# A nanobody against a Bradyrhizobium protein, side chain by side chain

The surface this nanobody covers is a set of strands flanked by a short acidic loop and a proline-containing loop near the C-terminus, with aromatic and charged side chains lying close together. It belongs to a regulator of ribonuclease activity B domain-containing protein from Bradyrhizobium, and the sequence used may be just one domain of it.

Target sequence: MCEKRHRSPSSDWPRNSDGDVLRSMAKRGFDFSLPHEIDFNIDFQAWPPPAEAIQLLRSKCQDVKIYDEGQYVQLRINAHVTYEFVIRTQADFSEQMKAFGGVCESWGVFYMPFKPEA

Starting nanobody: DVQLQESGGGLVQAGGSLRLSCAASGSVSGFGHMGWWRQAPGKEREFVARIANHNATRLADSVKGRFTISIDSAENTLALQMNRLKPEDTAVYYCFATDIDTYWGQGTQVTVSS

Co-folded model of the target and the binder:
């Protein structure tokens, strides 16, 4: 379905953690009209995750990274950043990983610094 | 070159609290994630906590409810607040940070006496 050619205004996003991230991105001049590499983080109750979980993720996503030092798995997906997409994607991967003790509860765009705007 | 420096370790009685800090210096625009591992004498290293973008945190089960990980973005430092400390929390605590590579601090000793 057609996403409007116009960028979503920050006032349309819900007042929650995902909406707050999107507003912060808009304030920094993020270009929502272009696709970006979006990282989705999956935490597991036990580390390492079962091999079957990784196999399933790799069947759904070409870019799957396993970070032992941070004890999480990261999926990188090229898409337009919208509220609906990030909520749906987190929910979908959480459902798929539930049987393996996994949950997807966070996301970000690569190069978000821990230090506020340099 | 990136350098990580831990501080805040020391000796504390069981039930007490400590706050560890990790400062980053060097030519880096930011990290994708940061965290803490620890190693007790004669034991393998163990994961303690990690924080990623948008304050996405993960703590080891053994420290959940007692430890809190956070970023002070104004000072560009990582913190680990450790409450209700137990003798089994005694270890050298190492901070790490990851951009493309993973960087490690030299460690700070935490000793919890009964």
């Amino acid at each position: 379905m057609c996403e409007k050619r116009h960028r979503s205004p920050s006032s349309d996003w819900p007042r929650n953690s995902d909406g707050d991230v999107l507003r912060s991105m808009a304030k920094r001049g993020f270009d929502f009209s272009l696709p970006h590499e979006i990282d989705f983080n999956i935490d597991f109750q036990a580390w390492p995750p079962p091999a079957e979980a990784i196999q399933l993720l790799r069947s759904k996503c070409q870019d799957v990274k396993i970070y032992d030092e941070g004890q999480y798995v990261q999926l990188r997906i090229n898409a337009h950043v919208t509220y609906e997409f990030v909520i749906r994607t987190q929910a979908d991967f959480s459902e798929q990983m539930k049987a393996f003790g996994g949950v997807c509860e966070s996301w970000g765009v690569f190069y978000m610094p821990f230090k506020p705007e340099a | 070159d990136v350098q990580l420096q831990e501080s805040g370790g020391g000796l504390v009685q069981a039930g007490g609290s400590l706050r560890l800090s990790c400062a980053a210096s060097g030519s880096v625009s930011g990290f994708g994630h940061m965290g803490w591992w620890r190693q007790a004498p004669g034991k393998e290293r163990e994961f303690v906590a990690r924080i990623a973008n948008h304050n996405a945190t993960r703590l080891a089960d053994s420290v959940k409810g007692r430890f809190t990980i956070s970023i002070d973005s104004a000072e560009n430092t990582l913190a680990l607040q450790m409450n209700r400390l137990k003798p089994e929390d005694t270890a050298v605590y190492y901070c790490f940070a990851t951009d493309i590579d993973t960087y490690w601090g030299q460690g700070t000793q935490v000793t919890v006496s009964s």

Every structure and outcome here reflects a computed prediction of the interface, not a laboratory measurement. Residues are numbered sequentially along each chain, not by an antibody scheme. Each mutant is made from the best design so far and compared with it.

## CDR1 and the target's C-terminal loop

M34V, in the binder's CDR1, is predicted to diminish binding sharply. Met34 rests against the target's Phe114, and with valine there is no reliable model of the complex. A short, branched side chain may be a poor substitute for long, flexible methionine.

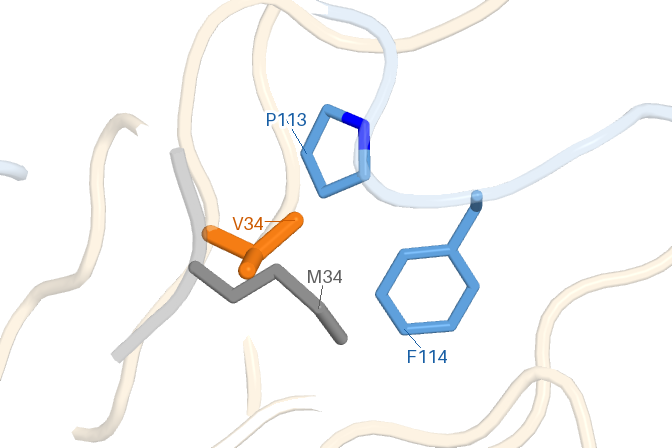
M34V near the target's Pro113 and Phe114, with the old side chain gray, the new one orange and target residues blue. Dashes in these pictures mark polar contacts in a single prediction; the description keeps to bonds found in a majority of the models.

Together, F31V in CDR1 and T98R in CDR3 underperform badly in silico. Phe31 normally meets the target's Phe114, while Thr98 hydrogen bonds to its Glu69. Arginine might seem a natural partner for glutamate, but the mutant cannot be placed with confidence, and neither mutation can be singled out as the cause.

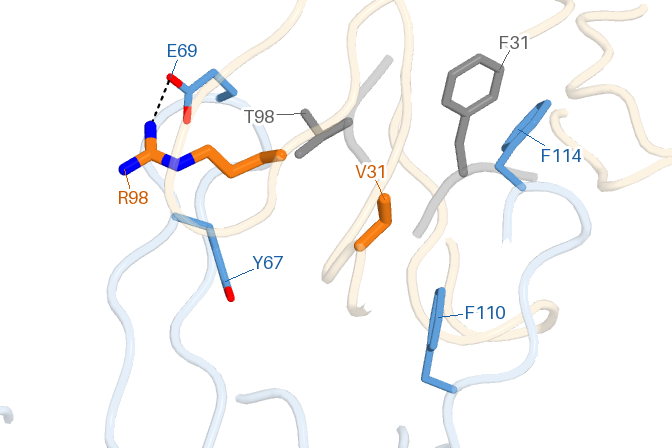
F31V and T98R with the target's Tyr67, Glu69, Phe110 and Phe114.

With F31T alone, the modelled interaction gets much weaker, and no convincing arrangement emerges. Small, polar threonine probably cannot replace the broad aromatic surface that Phe31 offers the target's Phe114.

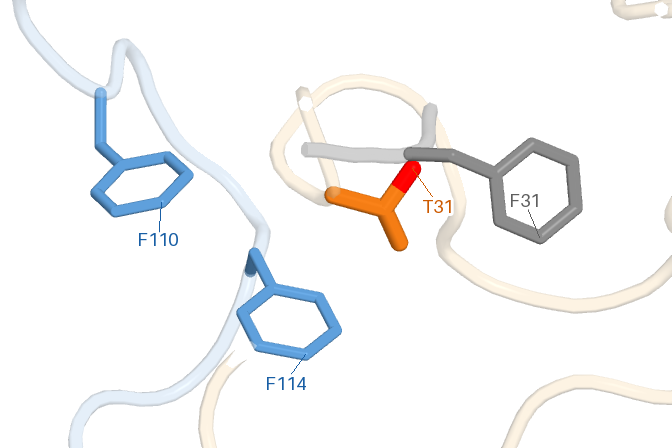
F31T beside the target's Phe110 and Phe114.

M34E is expected to hurt greatly, leaving the binder's position uncertain. Glutamate has roughly methionine's reach, but brings a charge to a position that touches the target's Phe114. Taken with the valine result, this suggests that both length and nonpolar character matter.

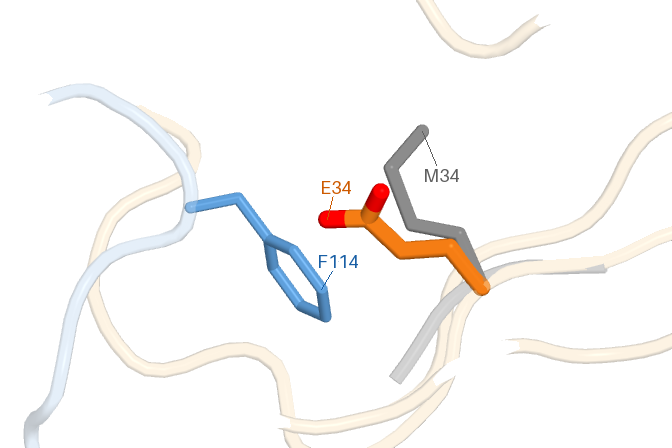
M34E, overlaid on the earlier design's pose, beside the target's Phe114.

## CDR2 and the target's strands

R50V, in CDR2, is predicted to diminish binding severely. Arg50 forms a salt bridge with the target's Asp43, hydrogen bonds to the backbone of its Gly70, and lies against Gly70 and Tyr72. Valine has neither the charge nor the reach for this, which may be why no dependable complex results.

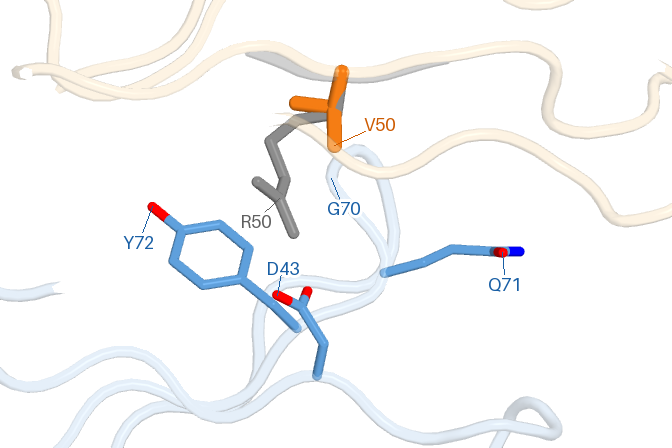
R50V, overlaid on the earlier design's pose, with the target's Asp43, Gly70, Gln71 and Tyr72.

Together, A52I in CDR2 and D99G in CDR3 far outperform the starting design in silico. Ala52 only grazes the target's Asn41 and Tyr72, whereas the larger isoleucine settles against both. Position 99 has no lasting target contact before or after, and the binder's Ala24 gains contact with the target's Pro116. Better filling at position 52 is a plausible explanation, but glycine could also alter CDR3's shape, and the effects cannot be separated. Both mutations are carried forward.

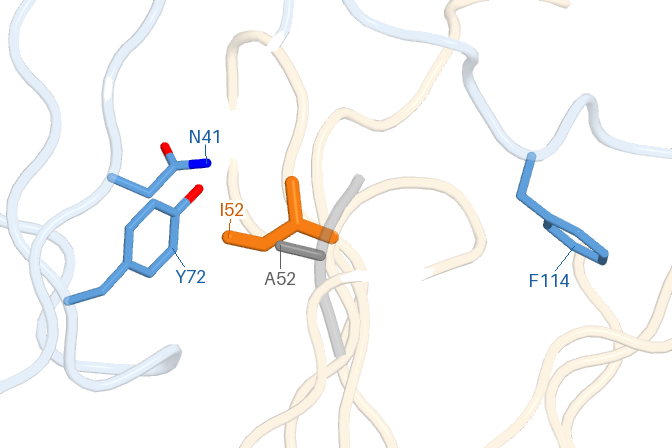
A52I with the target's Asn41, Tyr72 and Phe114.

## The aromatic surface facing CDR1 and CDR2

H33V, in CDR1, makes the modelled interaction much weaker. In this design His33 lies against the target's Tyr67 and Tyr72 and hydrogen bonds to its Glu69 and Tyr72. Valine's side chain cannot form those bonds, and the lack of a trustworthy pose suggests that this design depends on them.

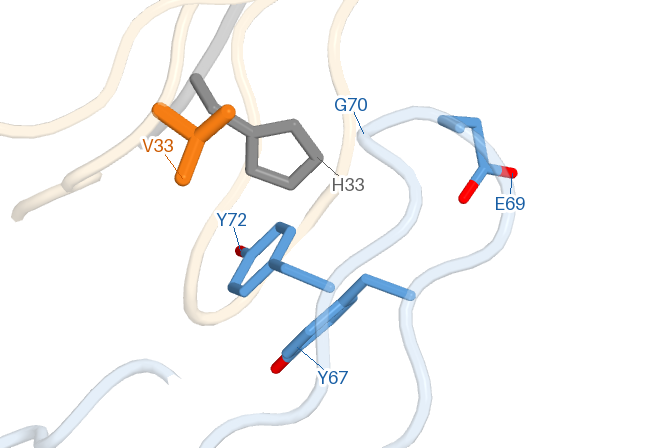
H33V among the target's Tyr67, Glu69, Gly70 and Tyr72.

F31Y underperforms by a wide margin in silico. Phe31 contacts the target's Phe114 and Pro116, but tyrosine only brushes its Phe110. The binder shifts, taking Ala24 away from the target's Pro116 and Met34 away from its Phe114. Even an added hydroxyl seems hard to accommodate in this nonpolar cluster.

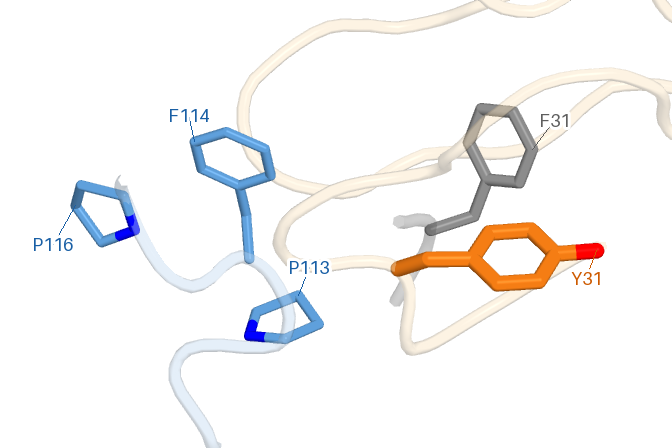
F31Y near the target's Pro113, Phe114 and Pro116.

G32E, in CDR1, is predicted to boost binding. Glycine scarcely meets the target's Tyr111, while glutamate forms a salt bridge with the target's Arg76 and a hydrogen bond with its Gln74. These gains apparently outweigh having the target's negatively charged Asp39 close by. Elsewhere, the binder's His54 picks up the target's Tyr111, and its Ala24 loses Pro116. G32E joins the best design so far.

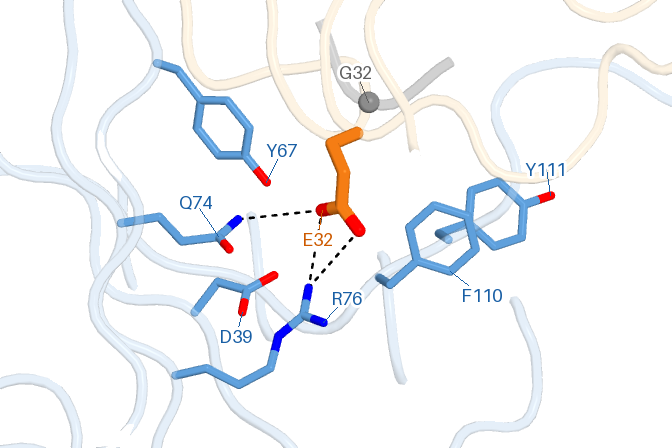
G32E with the target's Asp39, Tyr67, Gln74, Arg76, Phe110 and Tyr111.

On this new background, M34V is expected to hurt substantially. Met34 now spans the target's Pro113 and Phe114, but valine reaches only Phe114, with which the binder's Asn76 loses contact. New contacts from Phe31 to the target's Pro116 and from Thr102 to its Glu69 do not appear to compensate. Methionine's reach again seems important.

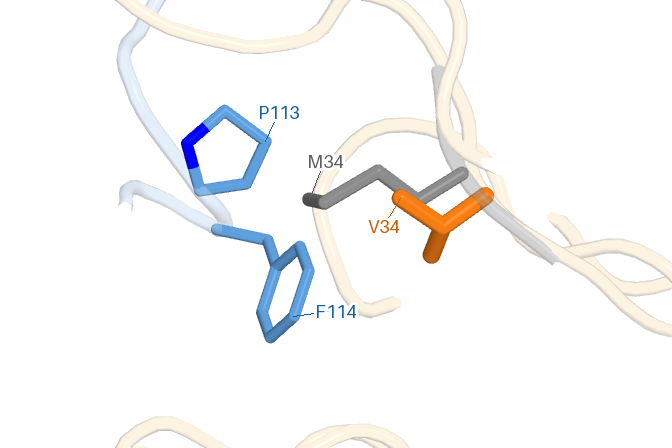
M34V beside the target's Pro113 and Phe114.

N53R, in CDR2, leaves predicted binding about the same. Asn53 skims the target from Gly108 to Tyr111, and arginine finds no steady partner. The binder shifts, separating Ala24 and Phe31 from the target's Phe114 and breaking Glu32's salt bridge to its Arg76. The contacts do not explain why these losses cost so little. The mutation is not kept.

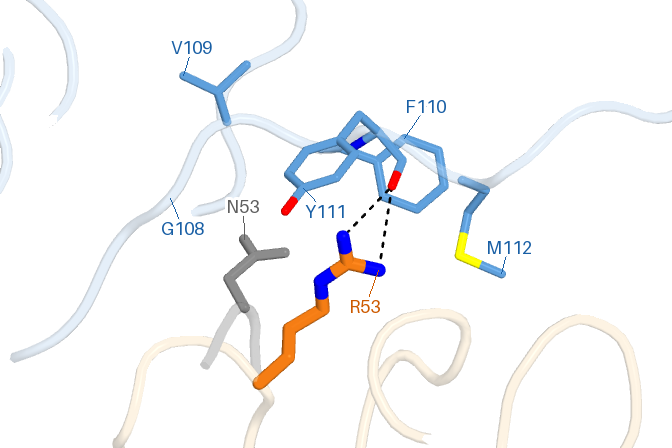
N53R along the target's Gly108 to Met112.

## Contacts with the target's loops and Asp43

With F96V, in CDR3, the modelled interaction gets weaker. Phe96 covers Glu69 and Gly70 in the target's acidic loop, whereas valine reaches only Glu69. The binder's framework Trp104 also loses Glu69, although Glu32 gains the target's Tyr67. Glycine leaves the backbone exposed, and a broad ring probably covers it better than a small side chain can.

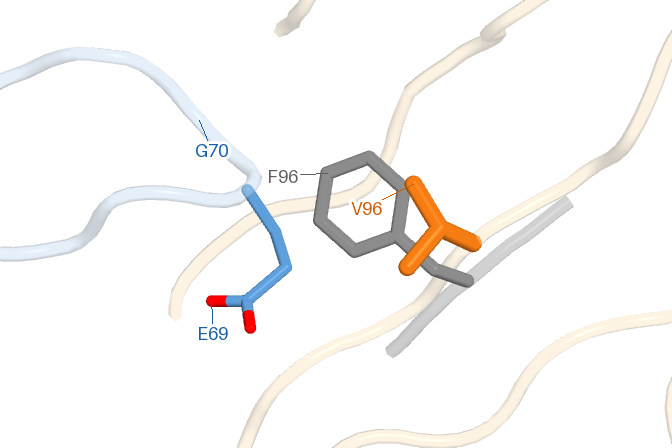
F96V against the target's Glu69 and Gly70.

G30L, in CDR1, underperforms in silico. Gly30 makes only glancing contact with the target's Phe110 and Met112. Leucine reaches its Phe114, but the binder's Ala24, Phe31 and Met34 all lose that ring. The new contact seems to come at the expense of a better existing cluster.

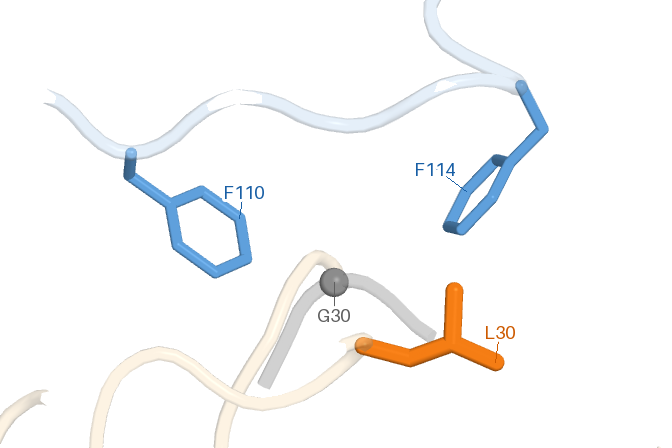
G30L near the target's Phe110 and Phe114, with the old binder overlaid on the new pose.

R50K is predicted to diminish binding greatly. Arg50 still pairs with the target's Asp43 and rests on its Gly70 and Tyr72, while the lysine mutant has no reliable placement. Positive charge alone appears insufficient, so arginine's longer reach and flat guanidinium group may be what counts.

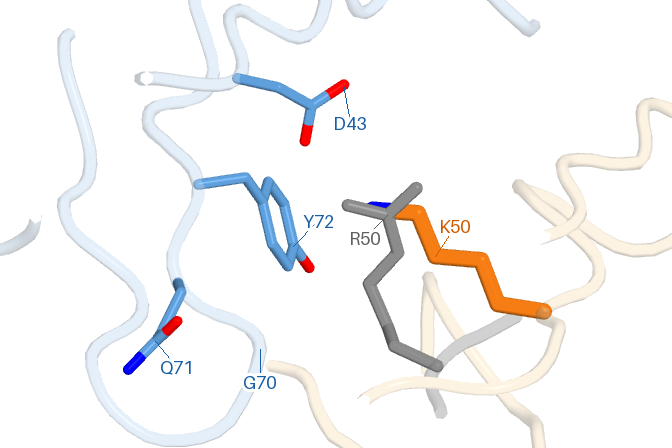
R50K with the target's Asp43, Gly70, Gln71 and Tyr72.

The R50N mutant underperforms heavily in silico, with no clear way of docking. Asparagine can donate hydrogen bonds, but it is neutral and probably too short to link the target's Asp43 with its Gly70 and Tyr72.

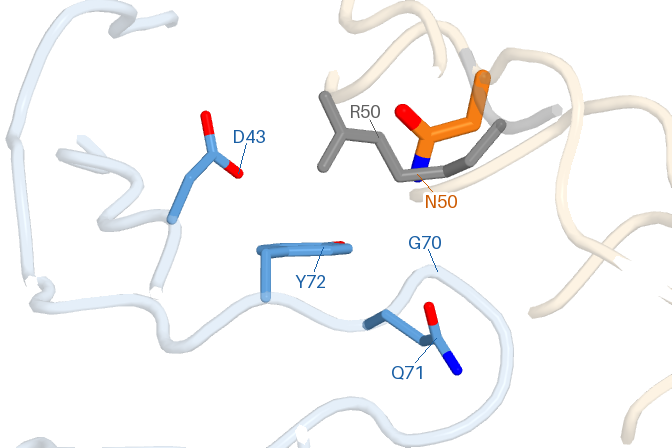
R50N near the target's Asp43 and Gly70 to Tyr72.

R50T is likewise expected to hurt severely, and the modelled complex is again uncertain. Threonine cannot form the salt bridge to the target's Asp43. The results for valine, lysine, asparagine and threonine all point to a need for arginine's charge and shape together.

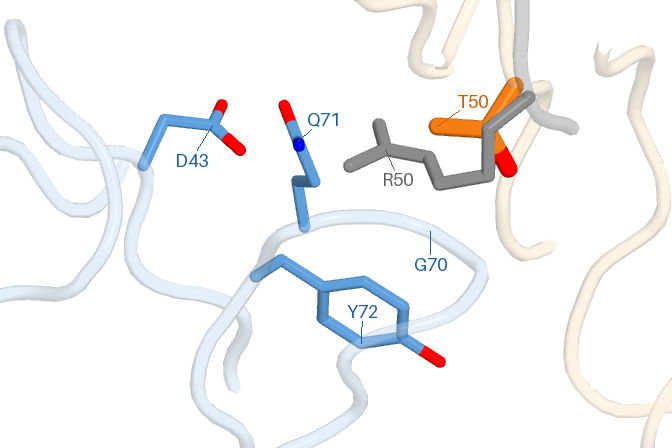
R50T beside the target's Asp43 and Gly70 to Tyr72.

F96D makes the modelled interaction far weaker. Where phenylalanine covers the target's Glu69 and Gly70, aspartate hardly reaches Glu69. The binder's Glu32, His33 and Asn53 gain contacts with the target's Tyr67, Gly70 and Tyr111, respectively, without rescuing the mutant. Aspartate may fare worse than valine because it both removes the ring and brings negative charge to an acidic loop.

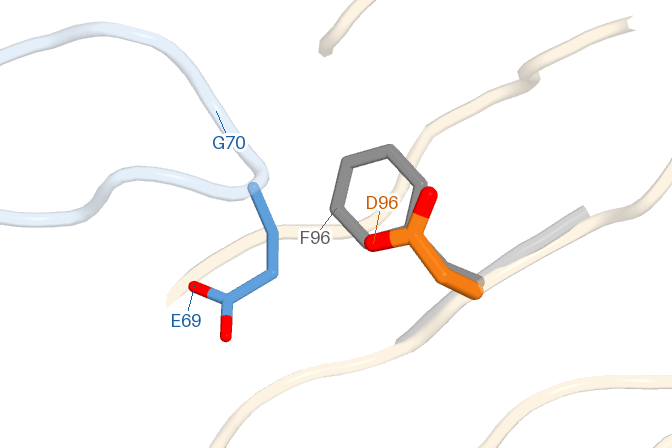
F96D with the target's Glu69 and Gly70.

## Around the target's Tyr67, Gln71 and Tyr72

H33V, now made with Glu32 in place, is predicted to boost binding. Valine keeps contact with the target's Tyr67 and Tyr72 while giving up the hydrogen bond to Tyr72. The binder's Glu32 and Asn53 gain contacts with the target's Tyr67 and Phe110, respectively, and Arg58 adds a hydrogen bond to the backbone of its Gln71. H33V is carried forward.

Only G32E distinguishes this mutant from the earlier H33V mutant. In the Glu32 design, His33 already lacks its bond to the target's Glu69, so there may be less to lose, and Glu32 may anchor CDR1 well enough for a compact nonpolar neighbor to suit the tyrosines.

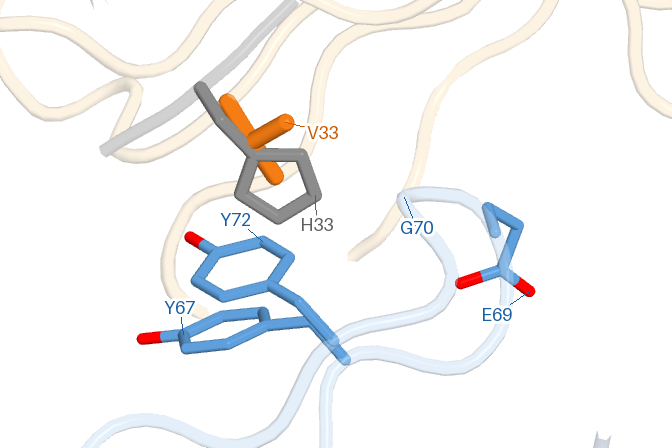
H33V with the target's Tyr67, Glu69, Gly70 and Tyr72.

R58K, in CDR2, is expected to hurt. Arg58 forms a salt bridge with the target's Asp43 and hydrogen bonds to the backbones of its Phe44 and Gln71, while lysine keeps only the Gln71 bond. The binder's Val28, Ser29 and Trp37 also lose the target's Phe114, Pro116 and Gln71, respectively. Lysine's amino group probably cannot span the partners that a guanidinium group reaches, and Arg58 stays.

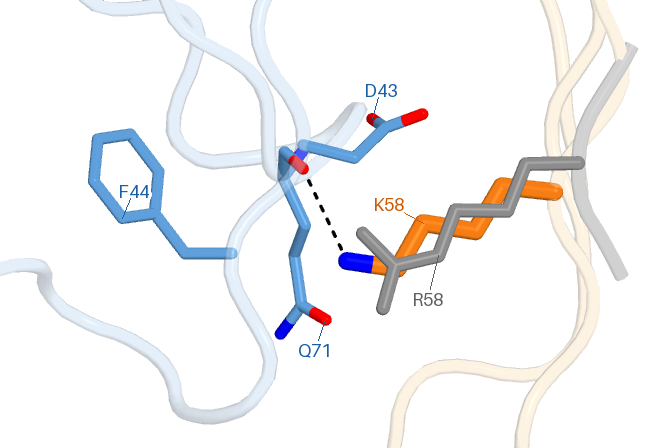
R58K with the target's Asp43, Phe44 and Gln71.

## The whole interface

The best design overall carries G32E, H33V, A52I and D99G. It far outperforms the starting nanobody in silico, and its interface is predicted with confidence.

Final nanobody: DVQLQESGGGLVQAGGSLRLSCAASGSVSGFEVMGWWRQAPGKEREFVARIINHNATRLADSVKGRFTISIDSAENTLALQMNRLKPEDTAVYYCFATGIDTYWGQGTQVTVSS

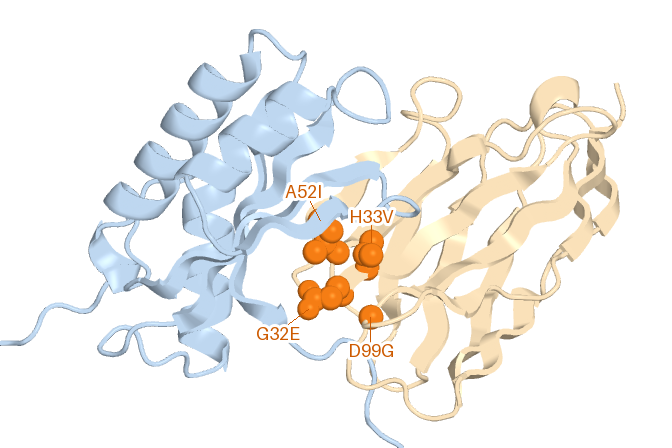
The final complex, with the target pale blue, the binder pale orange and side chains that differ from the start shown as orange spheres.

Around the target's Pro113 and Phe114, the predictions favor a nonpolar cluster, with phenylalanine at binder position 31 and methionine at 34. Over its Glu69 and Gly70 they favor a broad ring at 96, accompanied by the framework's Trp37, Phe47 and Trp104, whose contributions are untested. Facing its Asp43, they favor arginine at both 50 and 58.

Glutamate at binder position 32 suits the target's Gln74 and Arg76, and with it in place, valine at 33 suits Tyr67 and Tyr72. Isoleucine at 52 fills space against the target's Asn41 and Tyr72, though its predicted benefit is seen only together with Gly99.

The predictions argue against smaller or more polar side chains at binder positions 31 and 34, leucine's bulk at 30, a small or acidic residue at 96, lysine in place of either arginine, and valine at 33 without glutamate beside it.